# Side-chain replacements in a nanobody against a repressor protein

Target, a repressor protein or one domain of it: MKDRELIERLGGTAAVAVSLGTSYQRVYNWTTRGIPPAVKLEHPELFLSEEPPVLPRRKRGRAAKPSEETPEPTP

Starting nanobody (VHH, 115 residues): QVQLVESGGALVQPGGSLRLSCAASGFTEEILAARWYRQAPGKEREWVAGMIFVNDPISYEDSVKGRFTISRDDARNTVYLQMNSLKPEDTAVYYCNVFARRFYWGQGTQVTVSS

Structure prediction before any mutation:
Amino acid sequence: MKDRELIERLGGTAAVAVSLGTSYQRVYNWTTRGIPPAVKLEHPELFLSEEPPVLPRRKRGRAAKPSEETPEPTP
Amino acid sequence: QVQLVESGGALVQPGGSLRLSCAASGFTEEILAARWYRQAPGKEREWVAGMIFVNDPISYEDSVKGRFTISRDDARNTVYLQMNSLKPEDTAVYYCNVFARRFYWGQGTQVTVSS
């Protein structure tokens, strides 16, 4: 899947920008230049998934949800 | 059973080199990316290097660029971190992380750089 198509599948430039907390223009540039490897490595569940989620265009204004645990810090 | 086992951590003098290994076993899903993290005592865990397994794009944290090299051996299902020109500030527990449908972490290997 090309990076442009992946951005569209994720919900478009605006949705990706909101989700990552970055500018619309930065994400728009990725549609022609490709998504930087550092960004893909930071969010592999978005950019390397075989079934990427669909992201909302704006974040909902609610309290932080304690739903994501950090990876286990010790064995 | 899915396992990630890091090895290669040791005590080394400044300017020395080490190669860390992260051996993956028991995976039924394709590994799509690997990352190395480190955590020094009293500090937050920080990202060091990462590789995407499609066409092997690589990215490094700025302080290790030119000194560290991430690589892999598909036949052995192993990811490496070659660390050259080691400095005391590189002292940390180094963790391997892979993405294969979800994240997996190794137990870590201790690297100590001291004169």

The site on the target runs from a helical stretch (P37, A38, K40, L41, E42, P44, E45) into a loop (L48, S49, E50, E51). It mixes nonpolar side chains with mostly acidic ones. Numbering is sequential along each chain and follows no antibody scheme.

In the starting complex, the nanobody's CDR1 sets L32 against target L48, while R35 lies on target L41 and hydrogen-bonds to its backbone. CDR2 covers the start of the site with I52, P57 and S59, and CDR3 rests F99 and F103 on target P44 and E45.

All structures and binding outcomes here come from a model, and none has been measured. Each trial makes one replacement in the baseline, meaning the best design up to that point.

## Trial 1: F99->L

F99->L in CDR3 is predicted to weaken binding. The phenylalanine lies across target P44, E45 and L48, whereas the leucine variant cannot be placed reliably on the target. Leucine is still hydrophobic, so the missing ingredient is probably the broad, flat face of the ring. F99 stays.

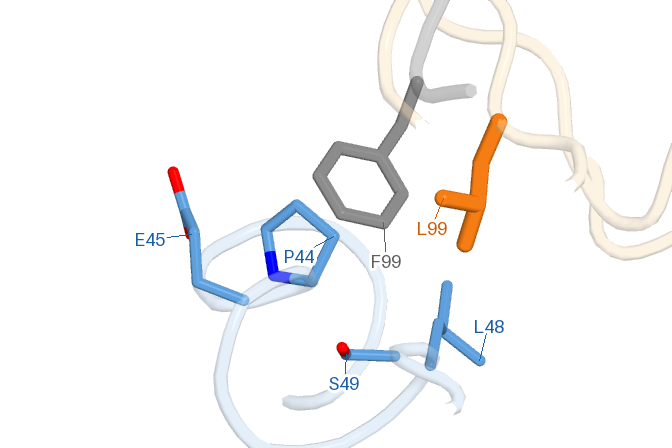
F99->L beside target P44, E45, L48 and S49, with the old side chain in gray, the new one in orange and target residues in blue. The close-ups each come from a single predicted structure, whose polar contacts are dashed; some don't hold up in repeat predictions, and the text doesn't count them.

## Trial 2: I52->V

I52->V in CDR2 scores below the baseline. Isoleucine nestles among target P37, K40, L41 and L48, and with valine the model settles on no clear binding mode. Valine keeps the branched shape but is a carbon shorter, which suggests that reach into this patch matters. I52 is retained.

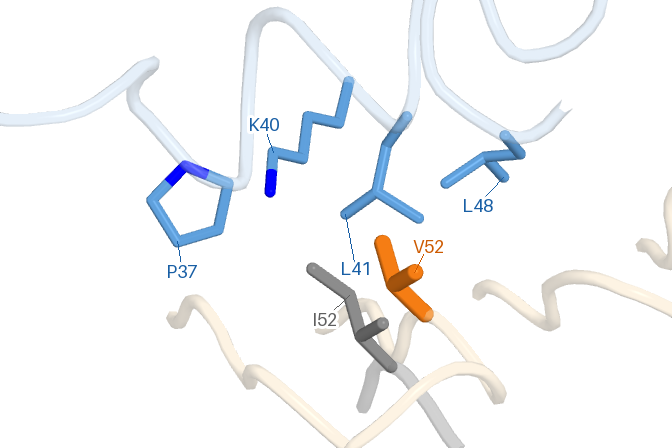
I52->V with target P37, K40, L41 and L48.

## Trial 3: L32->R

L32->R in CDR1 outperforms the starting design in silico. Leucine only leans on target L48. Arginine keeps that contact, adds a hydrogen bond to the L48 backbone and extends to target E50. Elsewhere, nanobody F99 picks up target S49, and nanobody E30 no longer sits close to the like-charged E50.

Arginine seems suited to this boundary, with an aliphatic stem for the leucine and a positive, hydrogen-bonding tip for the acidic loop. R32 joins the baseline.

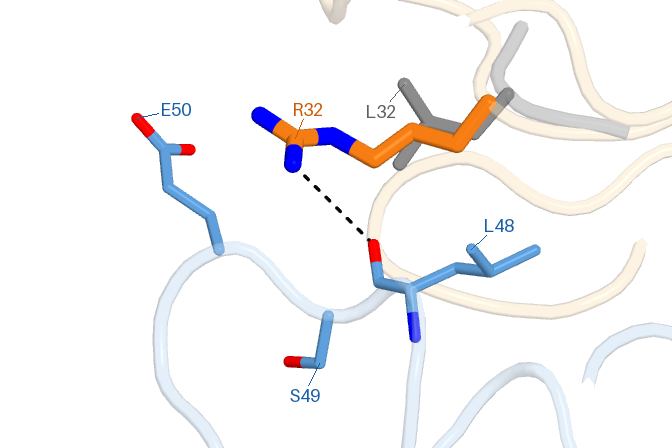
L32->R with target L48, S49 and E50.

## Trial 4: I52->N

With I52->N, predicted binding weakens. Of isoleucine's target partners P37, K40, L41 and L48, asparagine holds only L48. Nanobody R35 gains a hydrogen bond to the target E42 backbone but stops resting on L41, and F99 loses target L48. A short polar amide is likely a poor match for this largely nonpolar surface, and isoleucine stays.

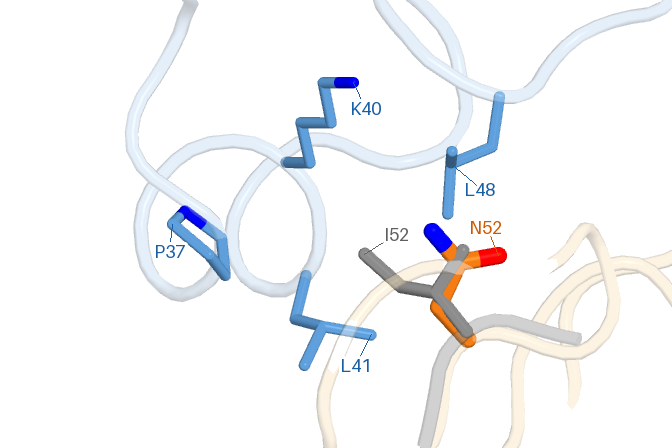
I52->N with target P37, K40, L41 and L48.

## Trial 5: A33->G

A33->G in CDR1 scores far below the baseline. The alanine merely grazes target L41 and L48, yet the glycine variant has no dependable docked structure. So light a contact hardly explains the drop. Glycine may loosen the backbone next to R32, or leave a small cavity. A33 is kept.

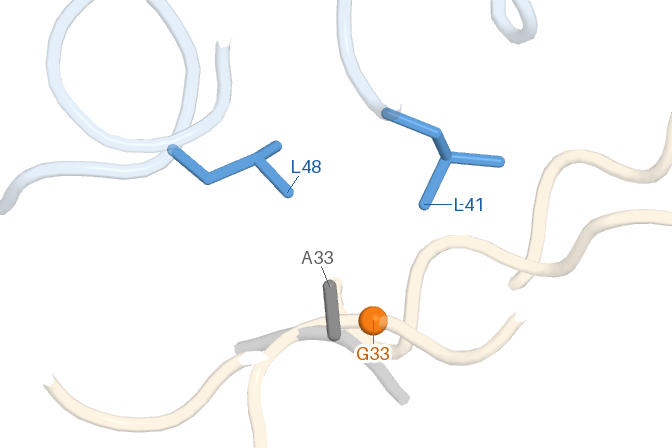
A33->G with target L41 and L48.

## Trial 6: R32->T

R32->T is predicted to weaken binding sharply. Arginine supplies the hydrogen bond to the target L48 backbone and lies along L48 and E50, while threonine leaves the pose uncertain. Being short and uncharged, it can probably reproduce neither the stem nor the tip. R32 remains.

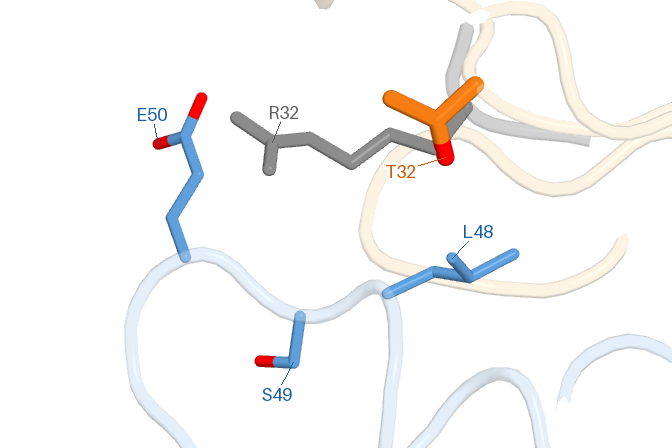
R32->T with target L48, S49 and E50.

## Trial 7: R32->D

R32->D underperforms the baseline in silico. Aspartate just brushes target L48, with no backbone hydrogen bond and no contact with E50. A negative charge is unlikely to help near that glutamate, but neutral threonine fares even worse, so charge cannot be the whole story. The common shortcoming seems to be length, and arginine stays.

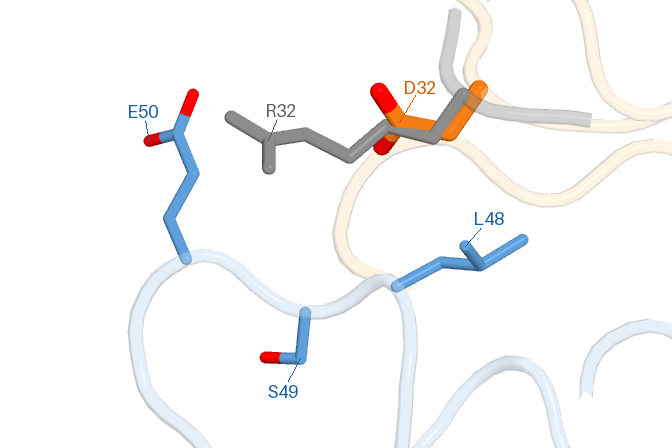
R32->D with target L48, S49 and E50.

## Trial 8: M51->S

M51->S in CDR2 scores below the baseline. Both residues make only glancing contact with target L41, but nanobody S59 now loses target A38. The effect is plausibly indirect, with a small polar residue giving CDR2 less support than a hydrophobic one. Serine is not adopted.

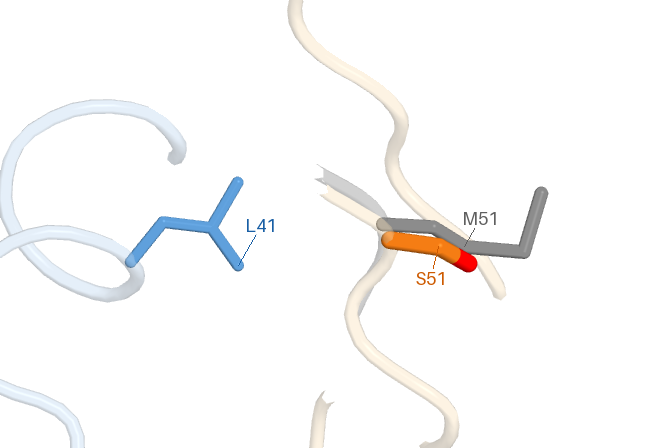
M51->S with target L41.

## Trial 9: G50->L

G50->L in CDR2 brings a large predicted weakening of binding. Glycine sits just within reach of target L41, and the leucine variant yields no trustworthy complex. Having no side chain may be the point here, since a leucine could occupy the room that L41 needs. G50 is kept.

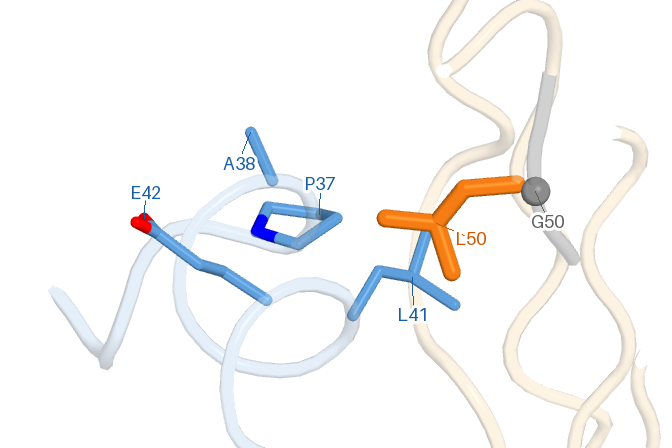
G50->L, with the variant overlaid on the earlier design's pose, near target P37, A38, L41 and E42.

## Trial 10: G50->V

G50->V also scores far below the baseline. Glycine's light touch on target L41 again gives way to an unresolved pose. Valine is smaller than leucine but branches right next to the backbone, so the two results suggest very little spare room. Glycine stays.

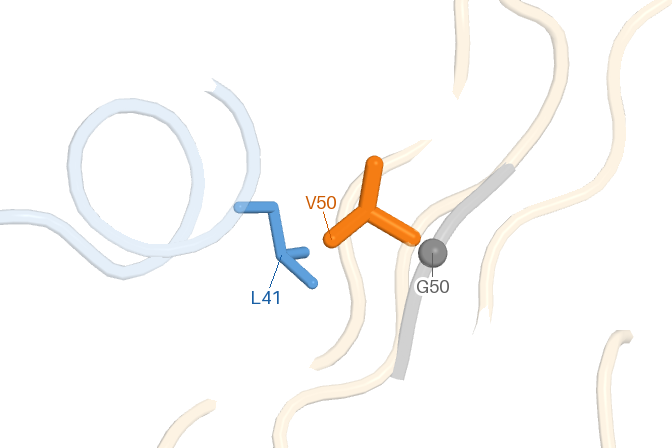
G50->V, with the variant overlaid on the earlier design's pose, near target L41.

## Trial 11: I52->R

I52->R underperforms by a wide margin in silico. Where isoleucine fits among target P37, K40, L41 and L48, arginine gives no convincing arrangement. It would bring a long, charged group into a mostly nonpolar patch next to the positive K40, a likely mismatch in both shape and chemistry. I52 remains.

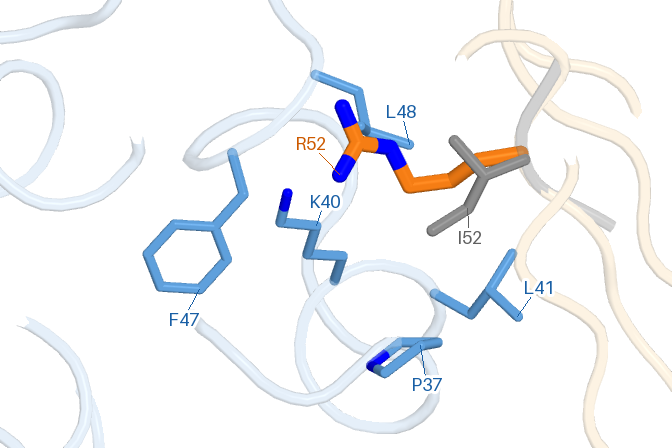
I52->R, with the variant overlaid on the earlier design's pose, near target P37, K40, L41, F47 and L48.

## Trial 12: M51->I

M51->I is predicted to strengthen binding. Like methionine, isoleucine only skims target L41, so the contacts do not account for the gain. Taken with the serine result, it may be that a hydrophobic, beta-branched residue steadies the strand carrying I52. I51 is carried forward alongside R32.

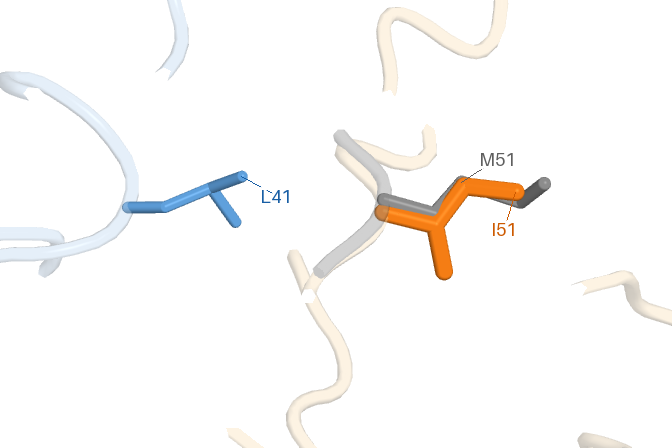
M51->I with target L41.

## Trial 13: F103->W

F103->W in CDR3 scores below the baseline. Phenylalanine covers target P44 and E45, but tryptophan keeps only P44. Nanobody R35 also loses its contact with P44, and F99 comes away from target S49. The larger ring appears to disturb its neighbors without covering more of the site, and F103 stays.

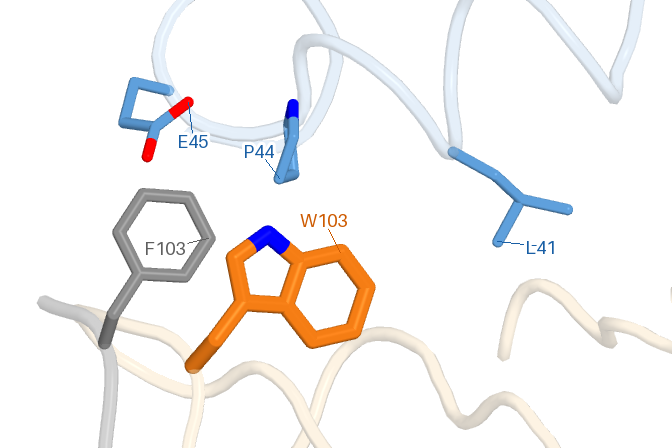
F103->W with target L41, P44 and E45.

## Trial 14: F99->W

For F99->W, the prediction is weaker binding. Phenylalanine spans target P44, E45, L48 and S49, while tryptophan holds just P44 and E45. In addition, R35 loses target P44, F103 loses target E45, and nanobody E30 is again close to target E50. With leucine also unfavorable, this position seems to want a ring of phenylalanine's size. F99 is retained.

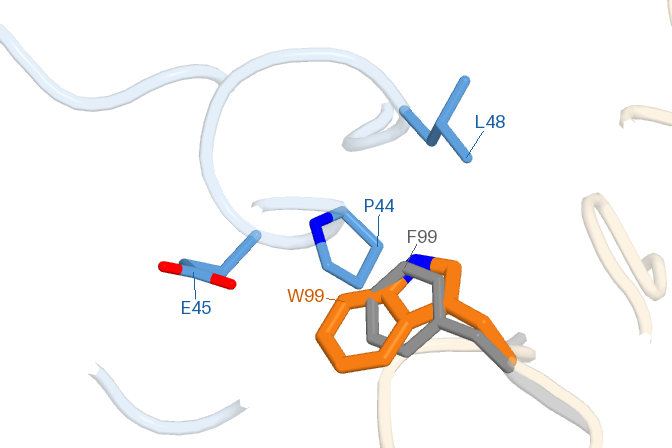
F99->W, with the old binder overlaid on the new pose, near target P44, E45 and L48.

## Trial 15: P57->F

P57->F in CDR2 outperforms the baseline in silico. Proline meets only target P37, whereas phenylalanine spreads over P37, A38 and L41, and the nanobody shifts on the target. R35 adds a hydrogen bond to the target E42 backbone, and R101 in CDR3 forms a salt bridge with target E51. In exchange, S59 leaves target A38 and F99 leaves target L48.

The ring probably covers nonpolar surface that proline cannot reach, though the new polar contacts may share in the gain. F57 joins R32 and I51 in the baseline.

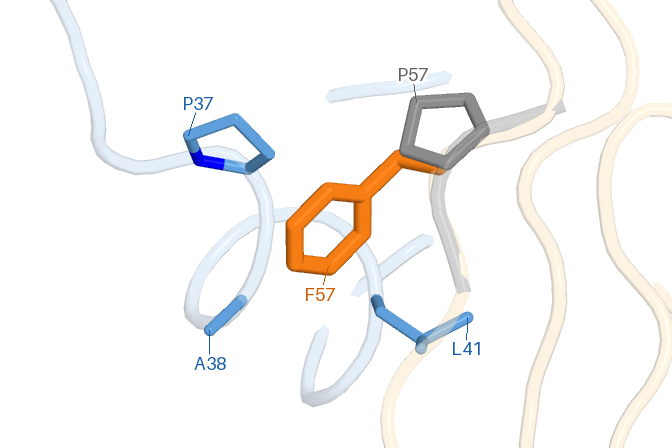
P57->F, with the old binder overlaid on the new pose, near target P37, A38 and L41.

## Trial 16: E29->H

E29->H in CDR1 scores about level with the baseline. The glutamate has no consistent target partner, and histidine makes only marginal contact with target E50. The position is probably too peripheral for the lost negative charge to matter, so E29 stays.

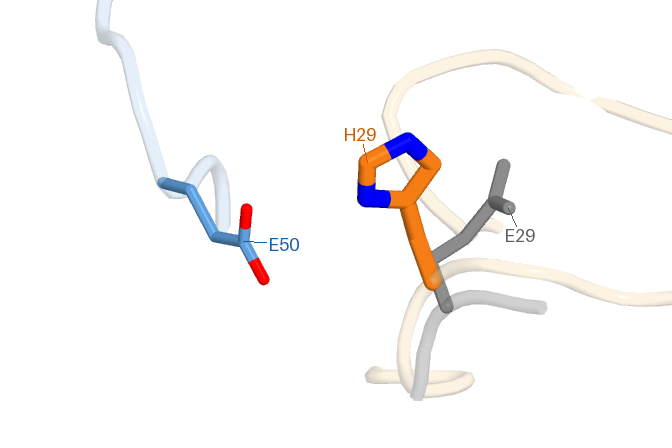
E29->H with target E50.

## Trial 17: I52->V

I52->V, now on the baseline containing R32, I51 and F57, is predicted to weaken binding greatly. Here isoleucine contacts target P37, L41 and L48. Valine keeps the leucines but falls short of P37. As in trial 2, the extra carbon seems important for filling the patch, even with F57 also covering P37. I52 is kept.

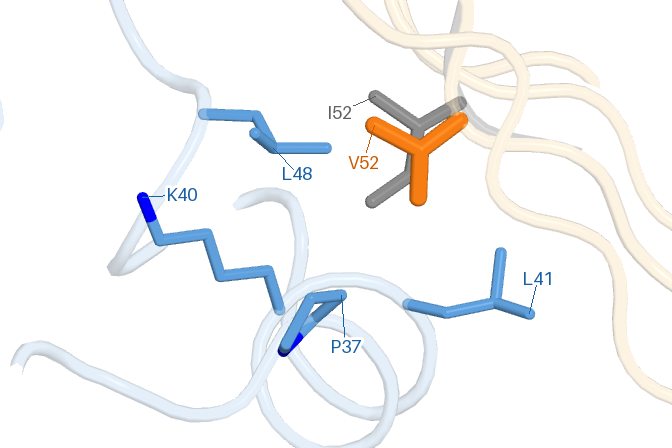
I52->V with target P37, K40, L41 and L48.

## Trial 18: F99->Y

F99->Y leaves predicted binding essentially unchanged. Tyrosine meets target P44, E45 and S49 just as phenylalanine does. Unlike leucine and tryptophan, it preserves the ring shape, and its hydroxyl appears neither to help nor to hinder. The baseline keeps F99.

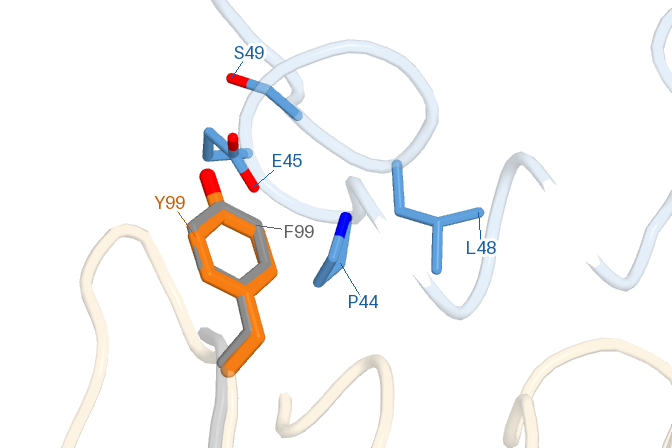
F99->Y with target P44, E45, L48 and S49.

## Trial 19: R35->K

R35->K in CDR1 performs on a par with the baseline in silico. Lysine retains the hydrogen bonds to the target L41 and E42 backbone and still lies on L41, though it loses P44. Nanobody Y95 and W105 pick up P73 and E72, respectively, in the target's C-terminal tail. Either long, positive donor seems able to serve these backbone carbonyls, and R35 stays.

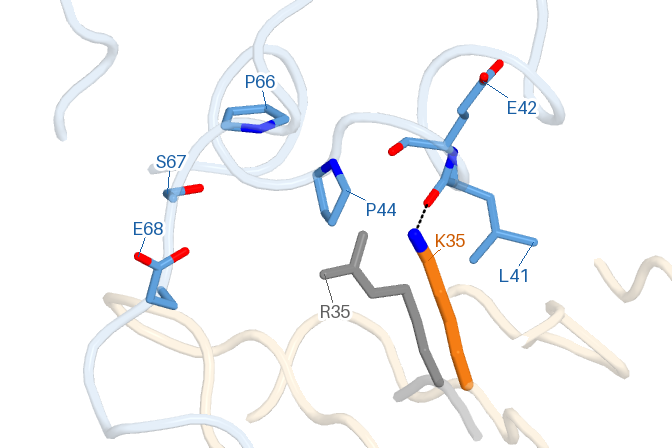
R35->K with target L41, E42, P44, P66, S67 and E68.

## The resulting design

The best design overall is L32->R/M51->I/P57->F: QVQLVESGGALVQPGGSLRLSCAASGFTEEIRAARWYRQAPGKEREWVAGIIFVNDFISYEDSVKGRFTISRDDARNTVYLQMNSLKPEDTAVYYCNVFARRFYWGQGTQVTVSS

It scores far above the starting nanobody, and its interface is modelled with confidence. In this complex, R32 also forms a salt bridge with target E50.

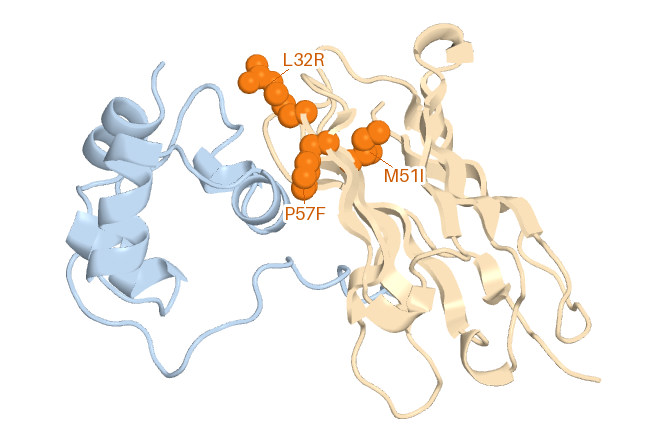
The whole final complex, with the target in pale blue, the nanobody in pale orange and the side chains that differ from the start as orange spheres.

## What this target wants from a binder

The predictions favor close nonpolar coverage of target P37, A38, L41 and L48. On the nanobody, that means isoleucine at 52, where valine, asparagine and arginine all do worse, and phenylalanine rather than proline at 57. Over target P44 and E45, they favor single aromatic rings: phenylalanine or tyrosine at 99 and phenylalanine at 103.

Long, positive side chains carry the polar part of the modelled interface. Arginine at 32 serves the target L48 backbone and E50, and arginine or lysine at 35 serves the backbone of L41 and E42. R101 pairs with target E51, although no trial tests it.

Residues with little direct contact matter too, with the predictions favoring alanine at 33, glycine at 50 and isoleucine at 51. They argue against short side chains at 32, glycine at 33, added bulk at 50, serine at 51, leucine at 99, and tryptophan at either 99 or 103.